The starting design was an antibody Fv, made of heavy (HC) and light (LC) variable domains and directed at a DUF503 domain-containing protein.

Target: MFELIIKAIEVQLFIFNAYSLKDKRSVVRSLIEKIKNRFNVSICETDNLSLWNKATIAIACVSNAAAHCDQIMDKVINFIDGDDRVEVTNISTIM

Starting design: VH: QVQLQQSGTELKKPGASVKISCKATGYSITTSGFEWIKQRPGHGLEWIGEIMPAGGETNYNENFKGKATFTANTSSNTVYMQLSSLTSEDSAVYYCARDRRDTYIGYWGQGTLVTVSA VL: DIVMTQSQKFMSTSVGDRVSVTCKASQNGIYLVAWYQEKPGQSPKTLIYSKKKRFSGVPDRFTGSASGTDFTLTITNVQSEDLAEYFCQQYQTKPYTFGGGTKLEIK

Computed backbone of the complex, before any changes:
Amino acid sequence: MFELIIKAIEVQLFIFNAYSLKDKRSVVRSLIEKIKNRFNVSICETDNLSLWNKATIAIACVSNAAAHCDQIMDKVINFIDGDDRVEVTNISTIM
Amino acid sequence: QVQLQQSGTELKKPGASVKISCKATGYSITTSGFEWIKQRPGHGLEWIGEIMPAGGETNYNENFKGKATFTANTSSNTVYMQLSSLTSEDSAVYYCARDRRDTYIGYWGQGTLVTVSA
Amino acid sequence: DIVMTQSQKFMSTSVGDRVSVTCKASQNGIYLVAWYQEKPGQSPKTLIYSKKKRFSGVPDRFTGSASGTDFTLTITNVQSEDLAEYFCQQYQTKPYTFGGGTKLEIK
């Protein structure tokens, strides 16, 4: 029978040079869309509290192999790290 | 430009307590988190825990719960660590460190030597 | 707890050489790794954060890299002032943990 693997992480970001919530949202939406287009993951922003320079995104992967989800998550994190407009400040496992 | 000045060397007897201060200059302590690290020869570096002075939130390594207590005084721009019920195992150099953007350590204090002997 | 292992306790090199200090995490999924330099008689200084990002003022000859659970600090064109102990740290999962250190000697 198929093994169901669901892995999810929360990633906190620092947003450089944001001067408004609109600036922050523009960067975050762009990043989310790039990730959706390149990787087979579910992703959304989960915390939009009042700080212009912080964002929290959740990323989830479904697979029949834990190693496959781990590989995808590694690639997504590396992709985020390559974006000069953000810095990853915290990563937490949800499931 | 960013500096952390720790209090000086402490000589203590077993069972005593000690309070180490870490004064920041060049910025307000409310803008970042602070970490405390223990260094013993031959035992490397151990993370004791952290304090977020703005909200007063603390997180302790389980191995130091009951041993270490963090406080902050925003008016003096100083964070503190108190070590209780001292034993010879507490003899070490203790560092305070300032986080950069509440994540990695950016700046280290100069260290405080604590020696516990009968 | 996540164990960070620096298997080499001592390394020896010469000025102008290239040396690599290694660090291994006890599990996959660790991305937030820092490297620190502790020179004799000095407190540690931050070299690298987020496994490969150079802290402000750190020379280009210090680079960080990672592959799976293996993390590497590479020093090119080694200078006499690079005599130090080097520590890795994961700062992702509490309690945060350090490697045991690697002492670099310059011949």

All structures and binding effects here were computed, not measured. Numbering runs sequentially along each chain, and residues without an HC or LC label belong to the target.

CDR-H3 sat against the target's strands. HC Arg101 lay on Phe14 and the nearby loop residue Phe16 while pairing with Glu87, HC Asp102 paired with Lys54, and HC Thr103 hydrogen-bonded to the backbone of Thr89. The light chain spanned strand and helix: LC Leu32 and LC Gln92 rested on Asn90 and Ile91, while LC Tyr31 and LC Lys51 reached helical Asp74 and Asn78. This design was the first parent sequence.

## Round 1: LC K51H

LC Lys51, in CDR-L2, donated a hydrogen bond to Asn78. With histidine there, the variant seemed, in the model, to bind far less strongly than the parent sequence. It could not be reliably placed on the target. Histidine is shorter and mostly neutral, so it probably suited this acidic helix poorly.

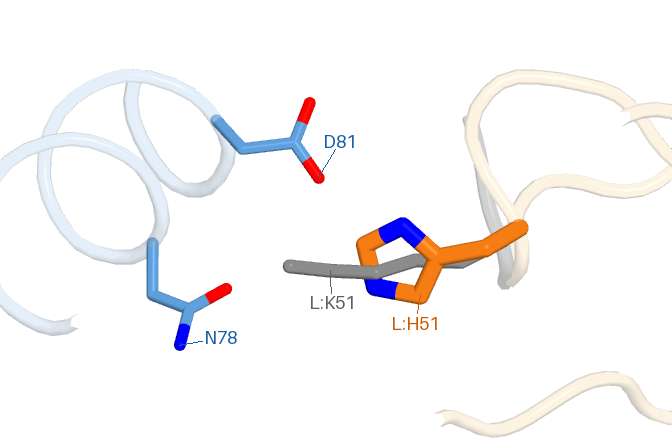
LC K51H beside Asn78 and Asp81, with the old side chain in gray, the new one in orange and target residues in blue. Throughout, dashed lines are the polar contacts of just the one model drawn; the text follows the consensus of the predictions, so the two can differ.

## Round 2: LC Y31W

LC Tyr31, in CDR-L1, lay against Asp74, Ile77 and Ile91 and hydrogen-bonded to Asp74. The predicted effect of tryptophan was stronger binding, and the variant became the parent sequence. The indole kept the hydrogen bond and both isoleucines, and also reached Ile9 and Met73. Its larger ring apparently covered more of the hydrophobic patch between helix and strands.

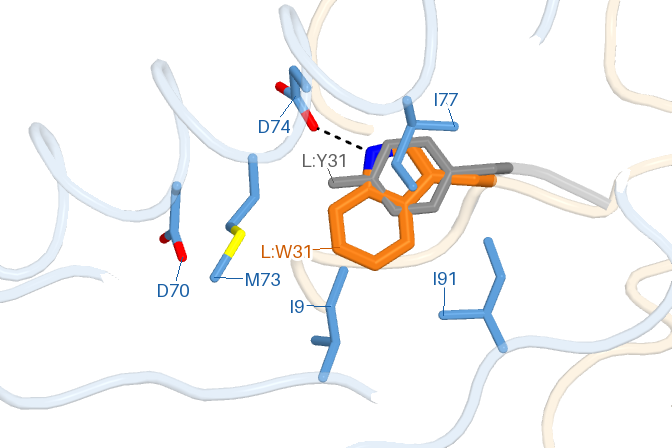
LC Y31W among Ile9, Met73, Asp74, Ile77 and Ile91.

## Round 3: HC R101F

HC Arg101 rested on Phe14 and Phe16 and formed a salt bridge with Glu87. I'd call phenylalanine here a heavy loser for predicted binding. No trustworthy arrangement of the complex emerged. A ring might suit the aromatic neighbours, but it cannot replace the charge that arginine offered Glu87.

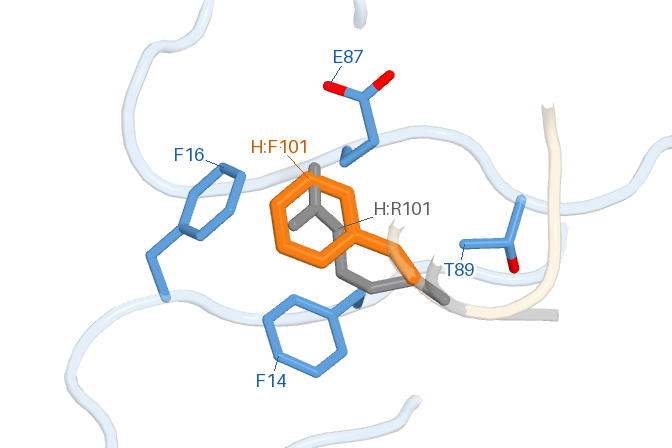
HC R101F with Phe14, Phe16, Glu87 and Thr89.

## Round 4: HC T103L

HC Thr103 sat against Thr89 and hydrogen-bonded to its backbone. The leucine variant appeared, by prediction, to bind much more weakly than the parent sequence, and its position on the target was uncertain. Leucine adds bulk and has no hydroxyl, probably a poor match for a close approach to polar backbone.

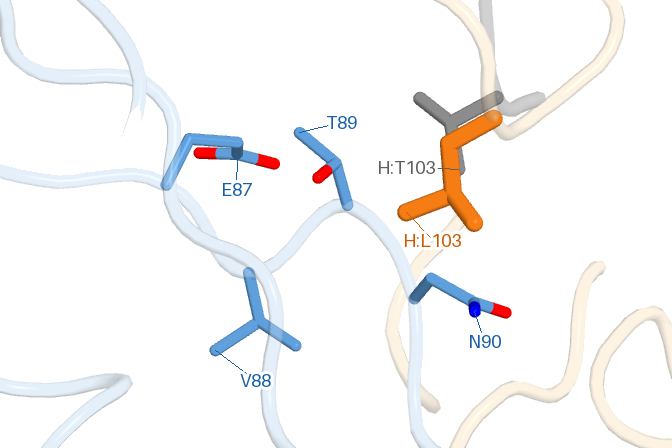
HC T103L beside the strand from Glu87 to Asn90.

## Round 5: LC K53Y

In the parent sequence, LC Lys53 of CDR-L2 leaned on Asp81 and hydrogen-bonded to its backbone. The expected effect of tyrosine was far weaker binding. The model found no convincing way to seat this variant. I suspect the acidic surroundings preferred a flexible cation to a neutral ring.

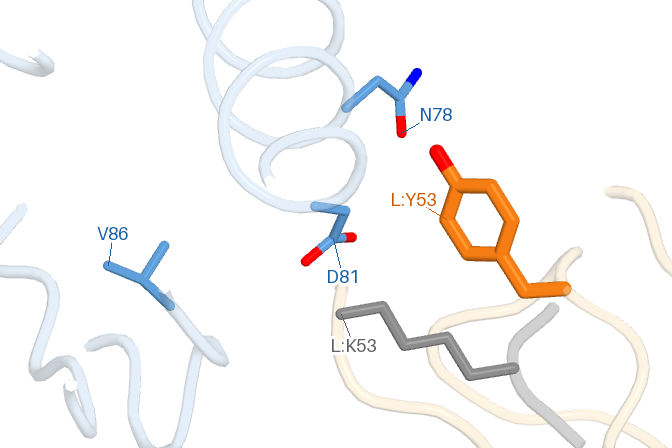
LC K53Y near Asn78, Asp81 and Val86.

## Round 6: HC T103S

This mutation removed just a methyl group from HC Thr103, the partner of Thr89. I'd call it a winner for predicted binding, and it joined LC Y31W in the parent sequence. Serine kept both the packing and the backbone hydrogen bond, while LC Lys51 gained a salt bridge with Asp81. The smaller residue may have let the whole Fv settle more favorably.

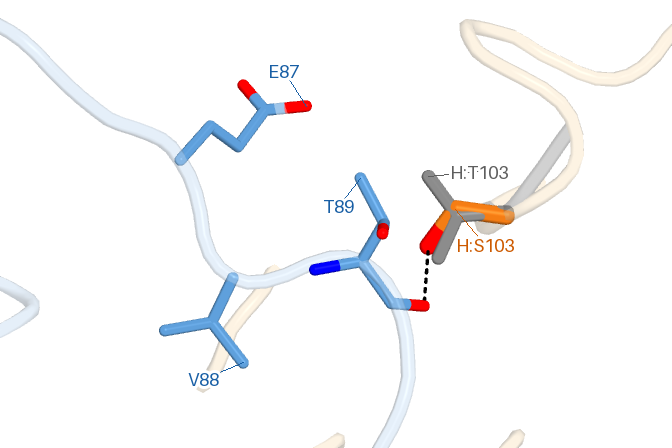
HC T103S beside Glu87, Val88 and Thr89.

## Round 7: HC R100I

HC Arg100, in CDR-H3, had no lasting contact with the target. The isoleucine variant seemed to bind more strongly than the parent sequence in the model, and it was carried forward. Isoleucine made no steady contact either, so the contacts did not explain the gain. An effect on loop shape was one possibility.

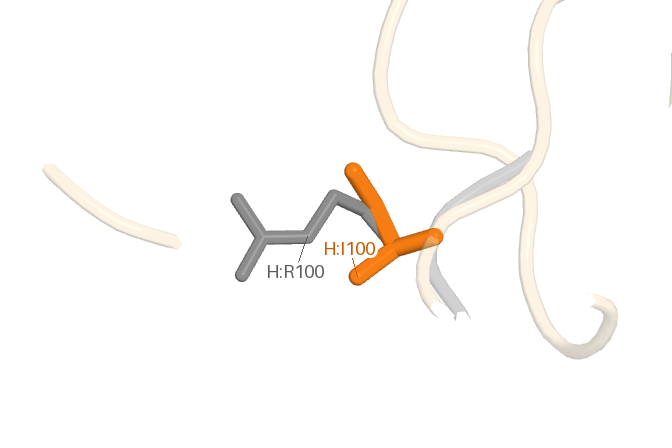
HC R100I, with no target residue close enough to be drawn.

## Round 8: HC S103H

HC Ser103 held the backbone of Thr89 and packed against that residue. The predicted effect of histidine was weaker binding, so serine stayed. Histidine hydrogen-bonded to Glu87 and the Val88 backbone instead, and LC Lys53 paired with Asp81. However, LC Trp31 left Ile9, LC Leu32 left Ile91, and the framework residue LC Tyr49 lost a hydrogen bond to Glu87. Accommodating the ring seemingly displaced the light chain.

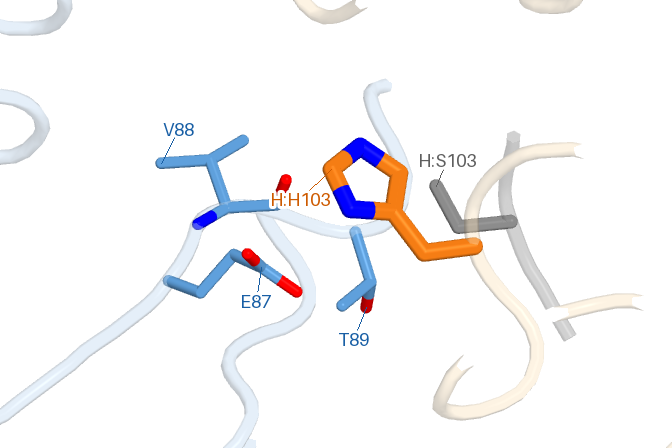
HC S103H with Glu87, Val88 and Thr89.

## Round 9: HC S103P

Next, proline replaced HC Ser103 opposite Thr89. I'd call this a severe loser for modelled binding. Proline only grazed Thr89, and both the LC Tyr49 bond to Glu87 and the LC Lys51 bridge to Asp81 disappeared. With neither a hydroxyl nor a backbone NH, proline had no hydrogen to donate to the strand, and it may also have bent the loop.

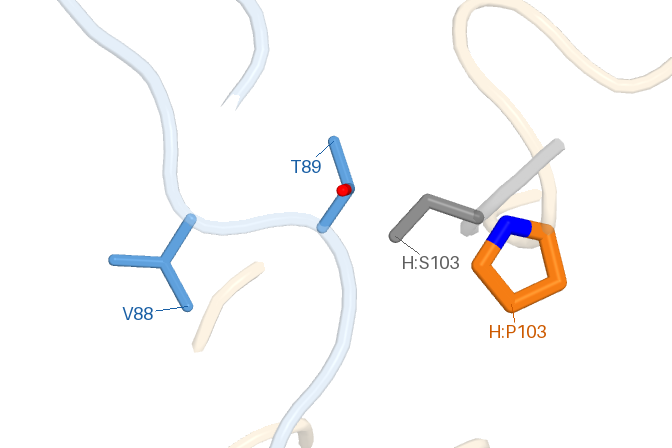
HC S103P beside Val88 and Thr89.

## Round 10: HC S103D

Aspartate then took the place of HC Ser103, the hydrogen-bond partner of Thr89. This variant looked, in the prediction, to bind far less strongly than the parent sequence. It still touched Thr89, but lost the hydrogen bond and brought a negative charge close to Glu87. Repulsion probably contributed, and the same light-chain contacts were lost as with histidine.

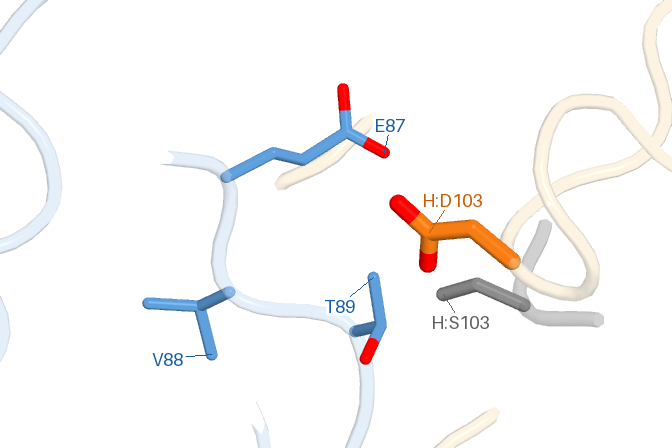
HC S103D near Glu87, Val88 and Thr89.

## Round 11: HC Y104M

HC Tyr104, in CDR-H3, only brushed Glu87. The expected effect of methionine was much weaker binding. Methionine found no stable partner, and its neighbours rearranged: HC Ser103 let go of Thr89, HC Arg101 left Phe16, and both HC Arg101 and HC Asp102 moved onto Thr89. The tyrosine had probably been bracing the loop.

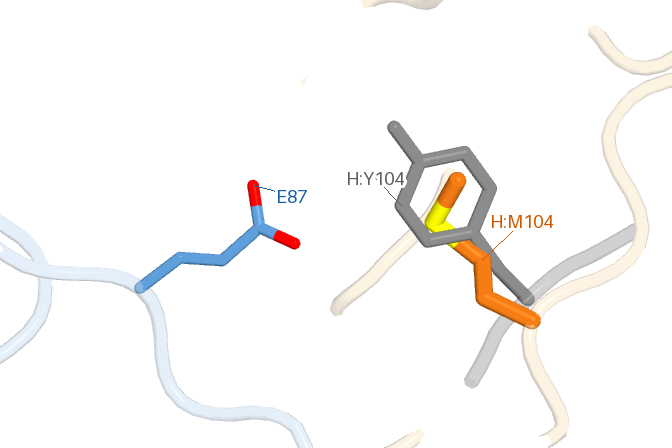
HC Y104M near Glu87.

## Round 12: HC S103T

This mutation restored the original threonine in place of HC Ser103, against Thr89. I'd call it a loser for predicted binding, and serine was retained. Threonine made the same local contacts, but LC Tyr49 lost Glu87 and LC Lys51 lost Asp81. As round 6 had suggested, one methyl group seemed enough to affect how the light chain sat.

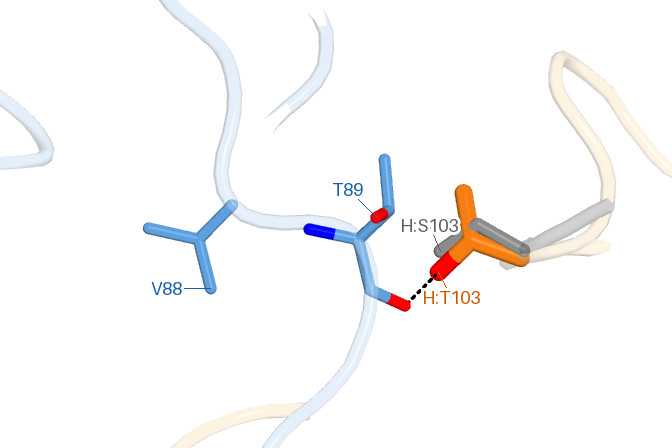
HC S103T beside Val88 and Thr89.

## Round 13: LC N28F

LC Asn28, in CDR-L1, made only glancing contact with Asp70. The phenylalanine variant seemed, in the model, to bind about as strongly as the parent sequence, and it was not kept. The ring likewise just skimmed Asp70. This position apparently lay too far out on the rim for extra hydrophobic surface to help.

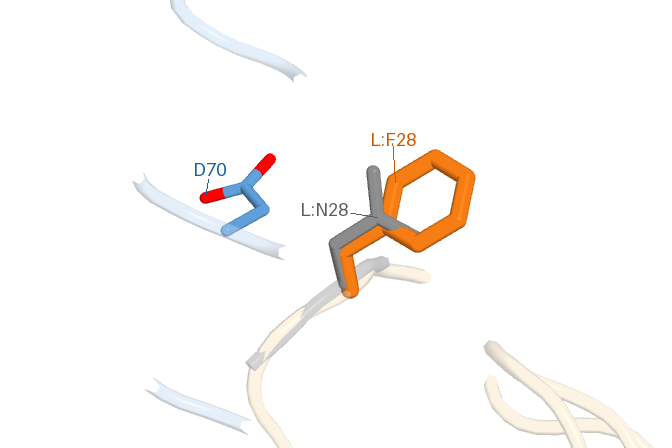
LC N28F near Asp70.

## Round 14: LC L32F

LC Leu32, in CDR-L1, packed against Asn90 and Ile91. The computed effect of phenylalanine was far weaker binding. The ring spread along the strand from Val88 to Ile91, and LC Lys53 paired with Asp81. But LC Trp31 shifted toward Asn78, giving up Ile9, Met73 and its bond to Asp74. The added bulk probably pushed the tryptophan out of its patch.

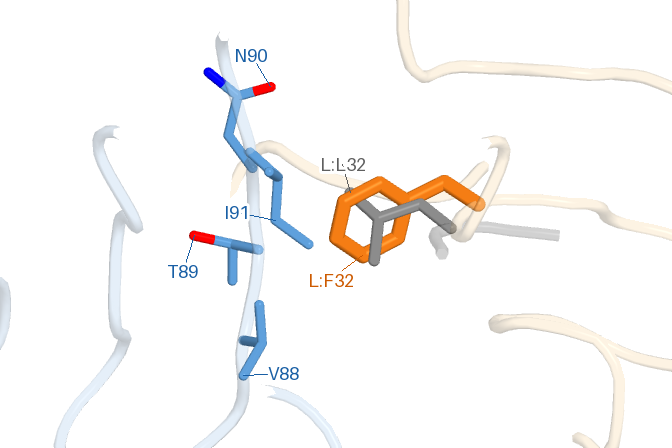
LC L32F along Val88, Thr89, Asn90 and Ile91.

## Round 15: HC R101F

Phenylalanine again replaced HC Arg101, the partner of Phe14, Phe16 and Glu87, now in the updated parent sequence. I'd again call it a heavy loser for predicted binding. This time the ring could be placed, touching all of those residues and Thr89. Glu87 lost the arginine and LC Tyr49, pairing instead with LC Lys53. Aromatic packing apparently could not make up for the original polar network.

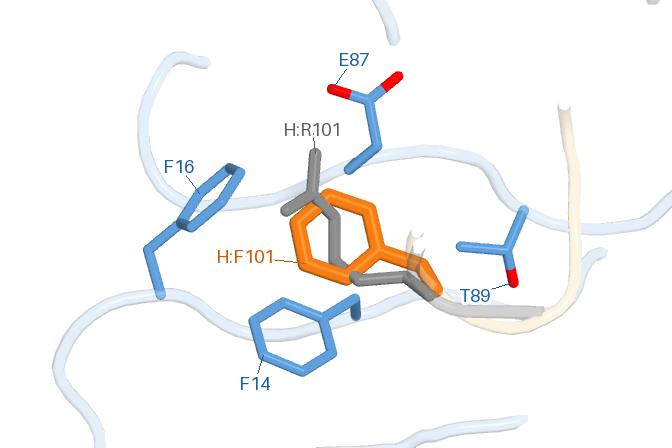
HC R101F among Phe14, Phe16, Glu87 and Thr89.

## Round 16: LC K51D

LC Lys51 by now engaged both Asn78 and Asp81. The aspartate variant appeared, by prediction, to bind less strongly than the parent sequence. Aspartate held no steady contact, although neighbouring LC Lys52 took over the bridge to Asp81, perhaps softening the loss. Together with the histidine result, this suggested a need for lysine's reach and positive charge.

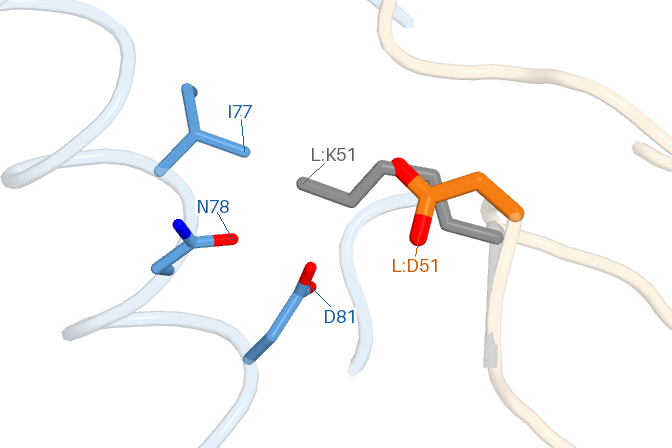
LC K51D near Ile77, Asn78 and Asp81.

## Round 17: HC R101W

Tryptophan replaced HC Arg101 over Phe14, Phe16 and Glu87. The expected effect was weaker binding, though less drastically than with phenylalanine. The indole packed against the same residues without a salt bridge. LC Tyr49 lost Glu87, while LC Lys53 paired with Glu87 and Asp81. Both aromatic substitutions pointed to arginine's combination of flat surface and charge.

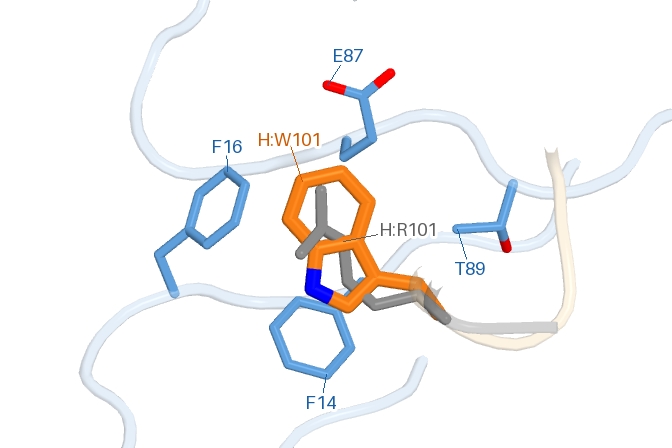
HC R101W with Phe14, Phe16, Glu87 and Thr89.

## Round 18: LC L32K

Lysine replaced LC Leu32, which lay on Asn90 and Ile91. I'd call this a major loser for modelled binding. Lysine traded that packing for a hydrogen bond to the Val88 backbone. LC Lys53 gained a bridge to Asp81, but LC Lys51 lost its own, LC Trp31 left Ile9, and LC Tyr49 left Glu87. Given the phenylalanine result too, the site seemed to need a compact hydrophobic residue.

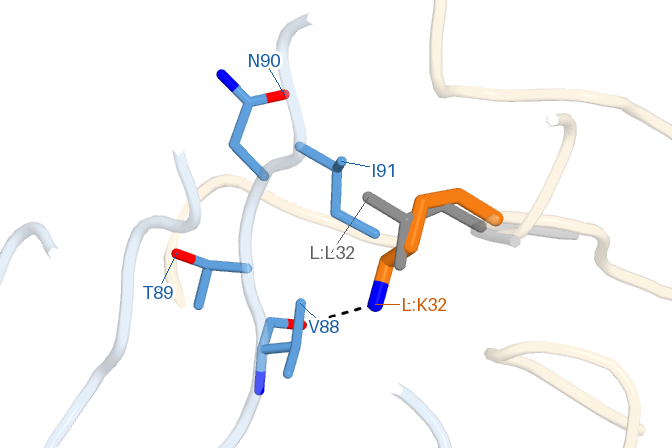
LC L32K along Val88, Thr89, Asn90 and Ile91.

## What the predictions favored

The best design carried LC Y31W, HC T103S and HC R100I. It had a confidently modelled interface and was predicted to bind far better than the start.

Final design: VH: QVQLQQSGTELKKPGASVKISCKATGYSITTSGFEWIKQRPGHGLEWIGEIMPAGGETNYNENFKGKATFTANTSSNTVYMQLSSLTSEDSAVYYCARDIRDSYIGYWGQGTLVTVSA VL: DIVMTQSQKFMSTSVGDRVSVTCKASQNGIWLVAWYQEKPGQSPKTLIYSKKKRFSGVPDRFTGSASGTDFTLTITNVQSEDLAEYFCQQYQTKPYTFGGGTKLEIK

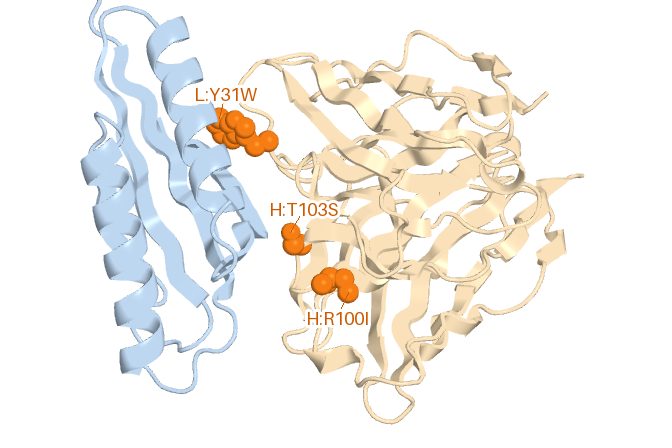
The whole final complex, with the target in pale blue, the binder in pale orange and side chains that differ from the start as orange spheres.

On the hydrophobic patch of Ile9, Met73, Ile77 and Ile91, the predictions favored tryptophan at LC 31, which could also hydrogen-bond to Asp74. Beside it they favored leucine at LC 32, with LC Gln92 also resting on Ile91. The acidic surface was best met by lysines at LC 51 and LC 53, near Asn78 and Asp81, and by arginine at HC 101, covering Phe14 and Phe16 while sharing Glu87 with LC Tyr49. Against the Thr89 backbone, HC 103 did best as a small hydroxyl-bearing serine. Tyrosine at HC 104 and isoleucine at HC 100 were preferred despite little or no target contact.

The changes to avoid, by these predictions, were removing those interface cations, putting bulk, proline or negative charge at HC 103, and placing a ring or a charge at LC 32. Extra local contacts did not pay when they came at the expense of the tryptophan's seat or the network around Glu87.